# Substitutions in a minibinder against an HD-GYP domain-containing protein

The target was an HD-GYP domain-containing protein from Betaproteobacteria.

Target sequence: MDGKGYPRGLTREQMSVPARMMGIADIFEALTARDRPYKKAKTLSESLFILGKMKNDNHIDPDVFDLFIREKIYLDYAKQFLEPEQLDEVDESKIPGYAP

Starting binder: NKELKKMLKEELEDLQQEFKSFLKRFDLLKKWIKKYFKKEAEDDDDDDDDDKDADSEEFDEVMEALDDKQKDIEEEFEERKKQLQDALKKADQ

All structures, and all judgments of whether a substitution strengthened, weakened or preserved binding, were computed rather than measured.

## Candidate 1

Carrying K24L and E57S, the binder was predicted to bind far more loosely than the starting design, which remained the running best. No reliable complex emerged. In the binder's first helix, K24 had lain against target Y77 and F81 and formed a salt bridge with target E29, whereas E57, in the second helix, had no lasting contact. Losing the salt bridge was the likelier cause, although the substitutions were not separated.

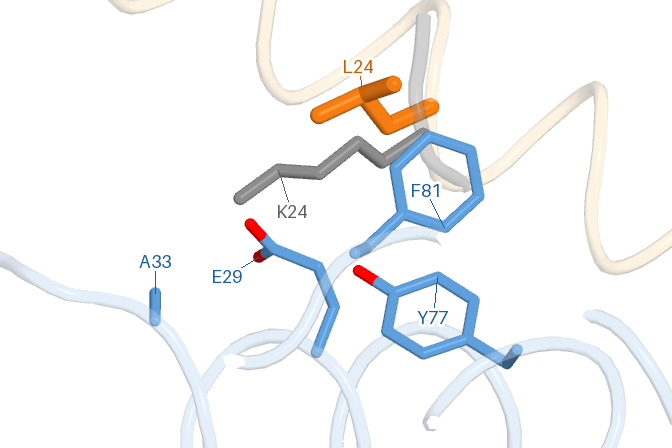
K24L beside target E29, Y77 and F81, with the old side chain gray, the new one orange and target residues blue. Here and below, any dashes link polar atoms that lie close in one sampled model; the text counts only contacts that most of the models share.

## Candidate 2

With R25Q in place, the binder was predicted to underperform the running best by a wide margin, and it was discarded. Binder R25 had rested on target A25, D26 and E29, pairing its charge with D26. Glutamine is polar but neutral, and the model no longer docked convincingly, suggesting that this acidic patch called for a positive charge.

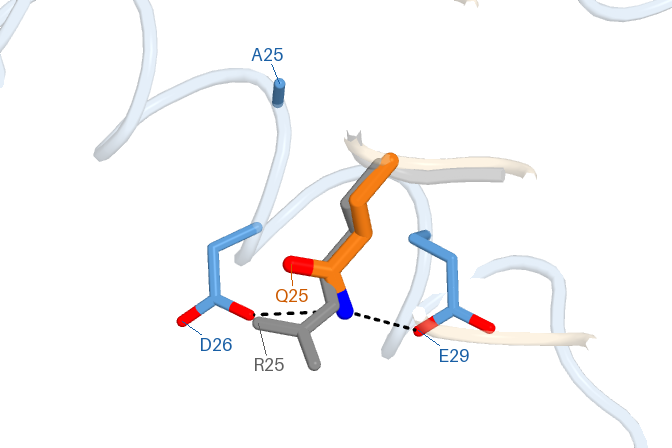
R25Q beside target A25, D26 and E29.

## Candidate 3

Introduced into the binder, W32L improved the predicted affinity and gave a new running best. The tryptophan had contacted a hydrophobic patch formed by target M21, I24, V64, F68 and I73, and leucine retained M21, F68 and I73. Binder K35 lost its hydrogen bond to the target E71 backbone, but binder R25 gained a salt bridge to target E29, while binder L28 and L29 reached target F28 and P18, respectively. The smaller side chain may have let the helix settle more favorably.

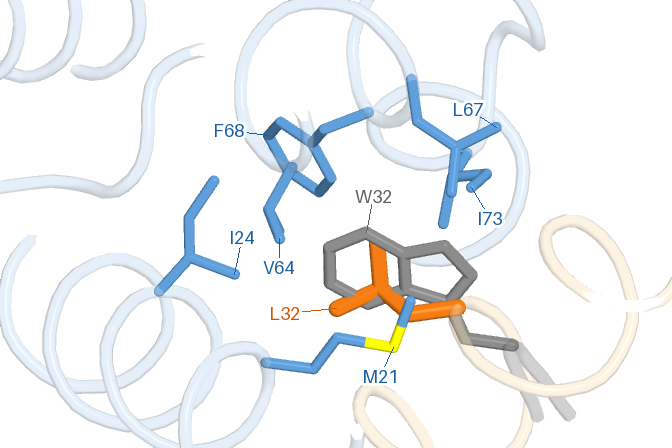
W32L among target M21, I24, V64, F68 and I73.

## Candidate 4

Relative to the running best, A65V gave a roughly equivalent binder in the prediction and was not retained. Neither alanine nor valine at this second-helix position touched the target consistently.

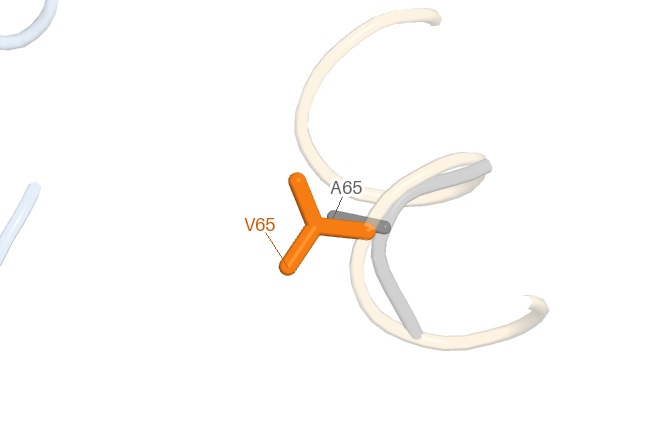
A65V, with the old binder overlaid on the new pose and no target residue near enough to show.

## Candidate 5

With Q17I and L66I, the modelled interaction was reinforced, and both entered the running best. Binder Q17 had made no stable contact, while isoleucine grazed the target loop residues D35 and R36. Binder position 66 had no persistent contact before or after. So light a touch did not clearly explain the gain, and neither substitution could be credited alone.

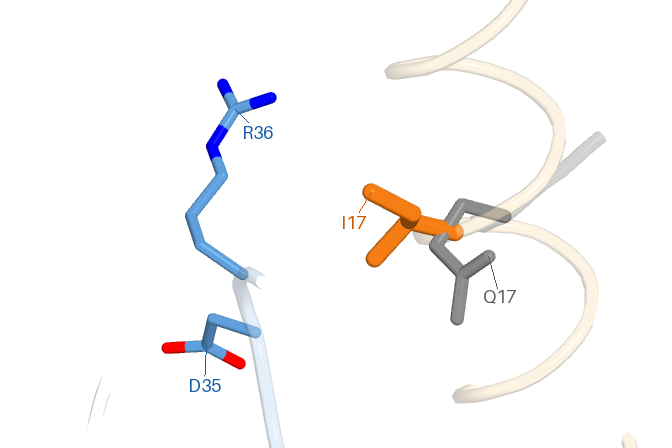
Q17I near target D35 and R36.

## Candidate 6

With K31V and Y36V, the binder was predicted to grip the target much worse, and the pair was dropped. Binder K31 had contacted target I73 and D76 and hydrogen-bonded to Q80, but valine reached only I73. At binder position 36, valine kept target M21 and lost V17. Binder L28 and L32 also parted from target F68, although binder K35 gained a salt bridge with target E71. The short valines, which also suit helices poorly, may have loosened the surrounding packing.

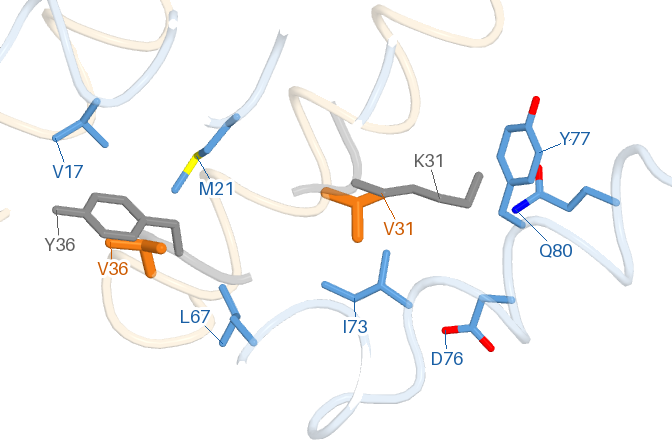
K31V and Y36V with target V17, M21, I73, D76 and Q80.

## Candidate 7

When A65V was tried on the updated running best, the binder was predicted to bind about as tightly as before. The position again made no sustained contact with the target, and alanine was kept.

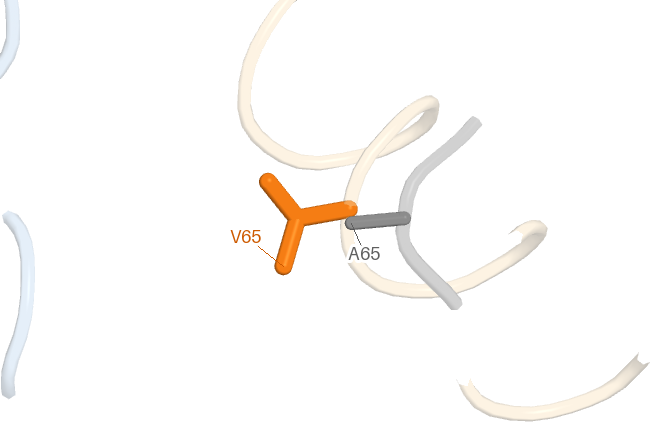
A65V, with no target residue close enough to be drawn.

## Candidate 8

With D14S and Y36W in place, the binder approximately matched the running best in predicted binding, so neither was adopted. Serine removed the salt bridge between binder D14 and target R36. Tryptophan preserved the tyrosine's contacts with target V17 and M21 and extended to D63, V64 and L67. Elsewhere, binder L32 gained target V64, binder I33 lost target P18, and binder K39 approached the like-charged target R70. Gains and losses may have cancelled.

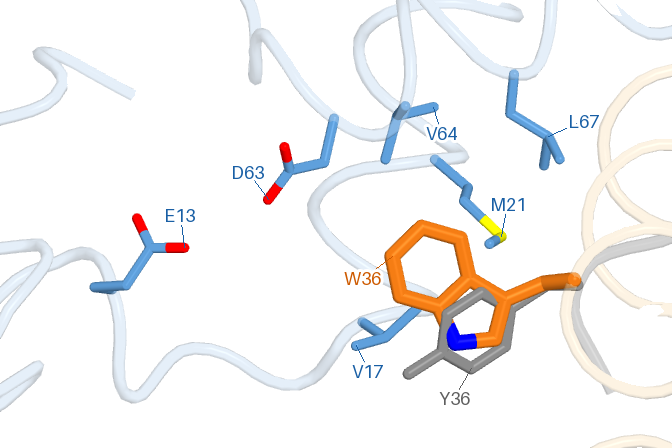
Y36W among target V17, M21, D63, V64 and L67.

## Candidate 9

Introduced together, K24R, L29A and K35M improved the computed affinity, and all three were carried forward. Each kept its predecessor's partners. Binder R24 lay against target Y77 and F81 and paired with E29, binder A29 met target M21 and M22, and binder M35 contacted target L67, E71 and I73.

The additions lay elsewhere: binder I17 packed against target R36, binder L32 reached target V64, and binder K39 regained a salt bridge with target E71 seen in the starting design. Methionine plausibly suited its largely nonpolar surroundings better than lysine, but no substitution was isolated.

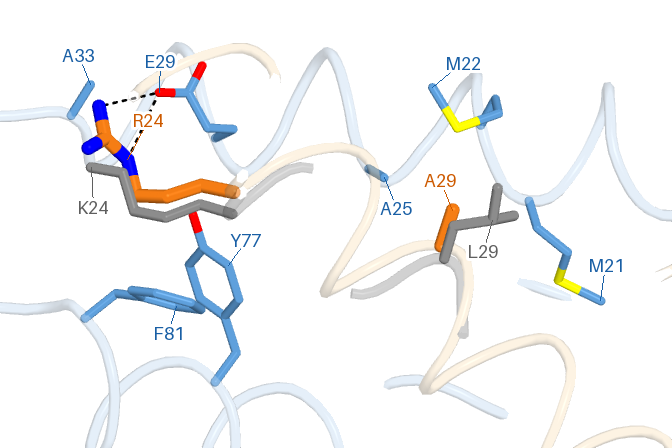
K24R and L29A with target M21, M22, E29, Y77 and F81.

## Candidate 10

Relative to the running best, F26V, I33F and M35Q made a far poorer predicted binder, which was set aside. Shortening binder F26 removed its contact with target M22, which binder I66, by then a neighbor of M22, also lost. Binder F33 added target V17 to the isoleucine's P18 and M21. Binder Q35 kept the methionine's partners and hydrogen-bonded to target E71, while binder K39 lost packing on E71 and neared the positive target R70. Uncovering M22 may have outweighed the new contacts.

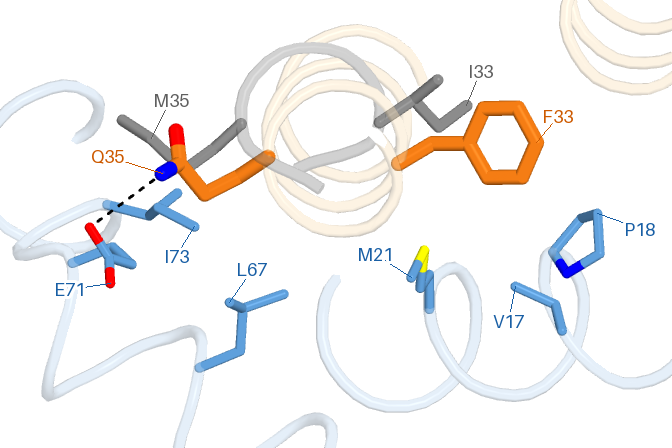
M35Q and I33F with target V17, P18, M21, L67, E71 and I73.

## Candidate 11

Due to R25K and L32A, the predicted interaction was undermined, and the running best stood. Binder K25 kept the salt bridge to target D26 but not that to E29, whereas arginine's broader charged group had spanned both. Binder A32 retained target M21 and I73 but lost V64 and F68, and binder K31 slipped off target I73. Either substitution could have been responsible. Alongside candidate 3, the result suggested that position 32 was best filled by a medium-sized hydrophobic residue.

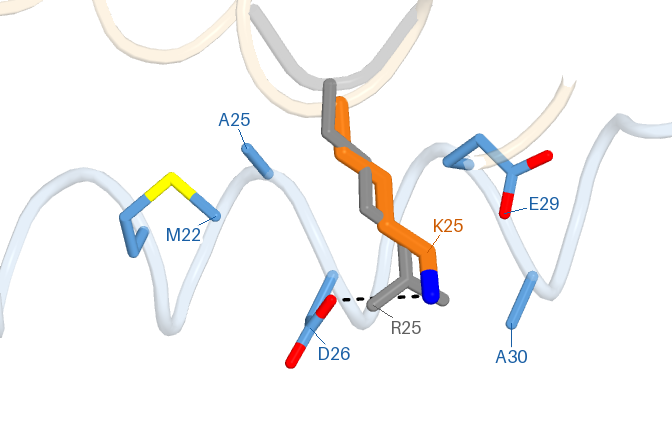
R25K beside target D26 and E29.

## Candidate 12

With I17P, L28E and I33V, the binder was expected to grip the target far worse and was not kept. The prediction yielded no dependable pose. Binder L28 had sat against target A25, F28, F68 and Y77, an unfavorable setting for a carboxylate. Proline could have distorted the helix where binder I17 met target D35 and R36, and valine shortened the side chain facing target P18 and M21.

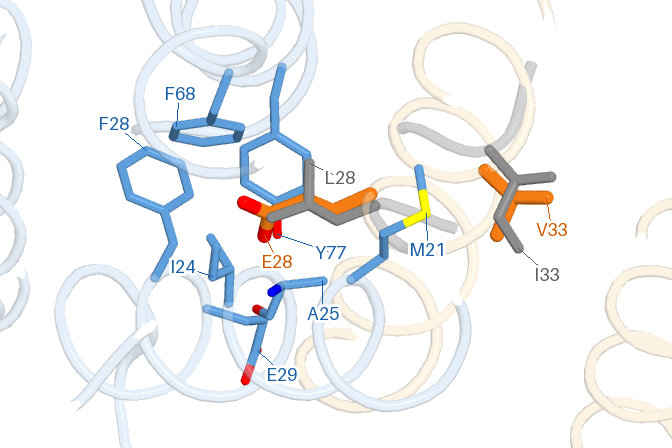
L28E and I33V with target M21, A25, F28, F68 and Y77.

## Candidate 13

Bearing M7R, E11Q and D51K, the binder was predicted to bind much like the running best, which was left unchanged. None of these binder positions engaged the target steadily before or after, which probably explained why the added positive charge mattered little.

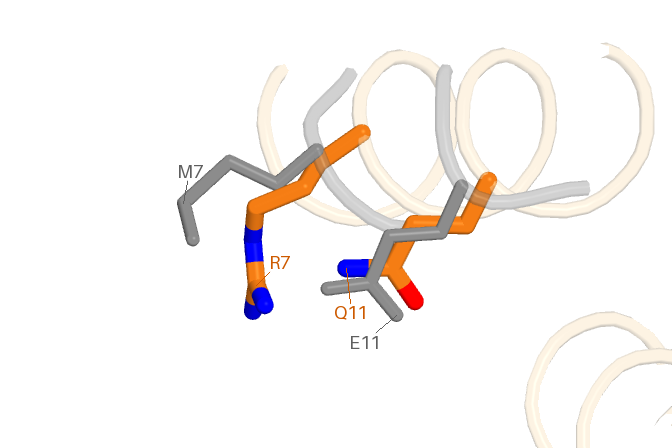
M7R and E11Q, with no target residue within drawing range.

## Candidate 14

With I33V alone in place, the binder roughly matched the running best in the calculation, and isoleucine was retained. Valine kept target M21 but lost P18. Binder I66 shifted from target M22 to P18, binder V62 reached target V17, and binder Y36 reached target L67, while binder I17 lost target R36. This tolerance pointed to L28E or I17P as the likelier problem in candidate 12.

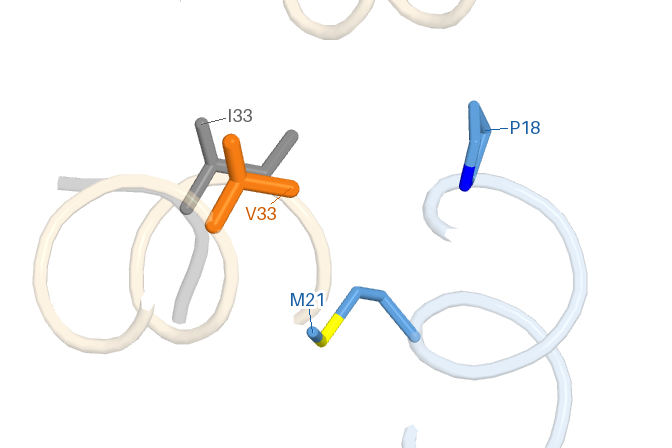
I33V beside target P18 and M21.

## Candidate 15

Introduced into the binder, I17D, L28F and K39Y severely compromised the predicted affinity and were rejected. No credible binding mode was found. Aspartate placed a negative charge where binder I17 had touched target D35 and R36, and tyrosine could not reproduce binder K39's salt bridge with target E71. Phenylalanine may have been too bulky for the site lined by target F28, F68 and Y77. Their separate effects remained unknown.

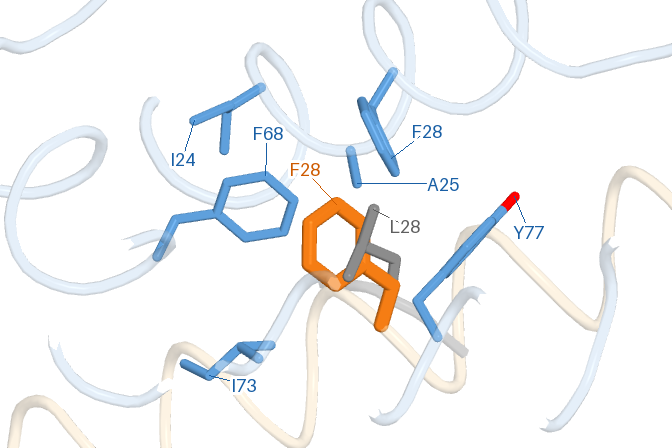
L28F among target A25, F28, F68 and Y77.

## Candidate 16

Relative to the running best, R24W, M35Y and K39I produced a much poorer binder in the model and were not carried forward. Binder W24 kept the arginine's packing and added target F28, but gave up the salt bridge to E29, as did binder R25. Binder Y35 kept the methionine's partners, while binder I39 lost target E71 altogether. Binder D27 moved from target F81 to Y77, gaining a backbone hydrogen bond. The new contacts apparently could not replace the lost charge pairs.

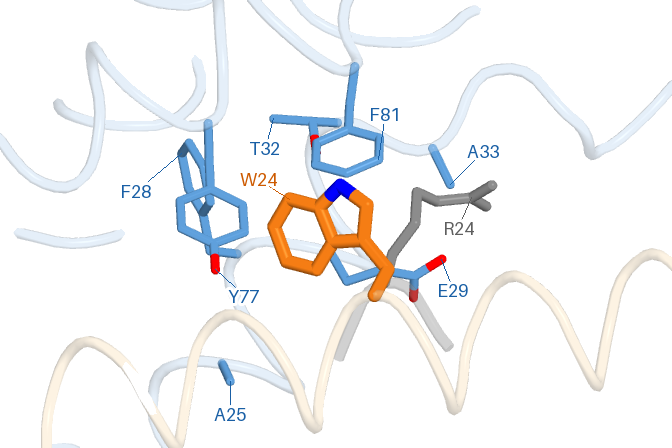
R24W with target F28, E29, Y77 and F81.

## Final design and target preferences

The best design overall was candidate 9, which carried Q17I, K24R, L29A, W32L, K35M and L66I. It was predicted to bind far better than the starting design, with a confidently modelled interface.

Final binder: NKELKKMLKEELEDLQIEFKSFLRRFDLAKKLIKMYFKKEAEDDDDDDDDDKDADSEEFDEVMEAIDDKQKDIEEEFEERKKQLQDALKKADQ

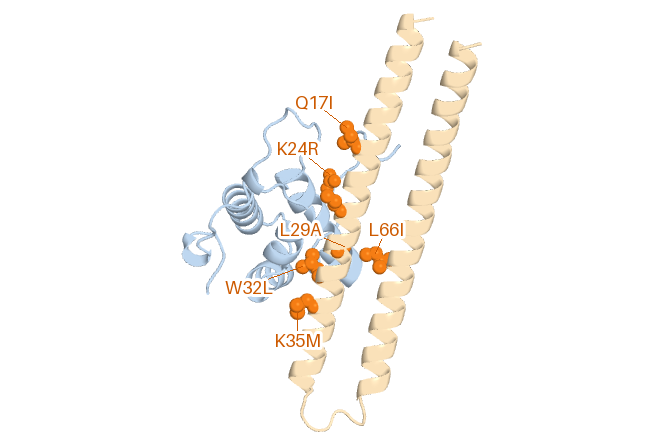
The final complex, with the target pale blue, the binder pale orange and side chains that differ from the start as orange spheres.

The predictions favored an interface carried by the binder's first helix, with positive residues facing target D26 and E29: arginine at 25, and arginine or lysine at 24. Beside these, they favored leucine at binder positions 28 and 32, against the hydrophobic surface around target M21, F28, F68 and I73. With less certainty, because they were tested in combinations, they favored binder I17 at the target loop, F26 on target M22, A29 and M35 on largely nonpolar surfaces, an aromatic residue at 36, and K31 and K39 reaching target Q80 and E71, respectively. Binder position 33 accepted isoleucine or valine, and changes at 7, 11, 51 and 65 made little difference.

The clearest change to avoid was removing the charge at binder position 25. Designs also fared poorly in the predictions when they neutralized position 24 or 39, placed an acidic or aromatic residue at 28, put proline or aspartate at 17, or cut back to alanine at 32 or valine at 26, 31 or 36.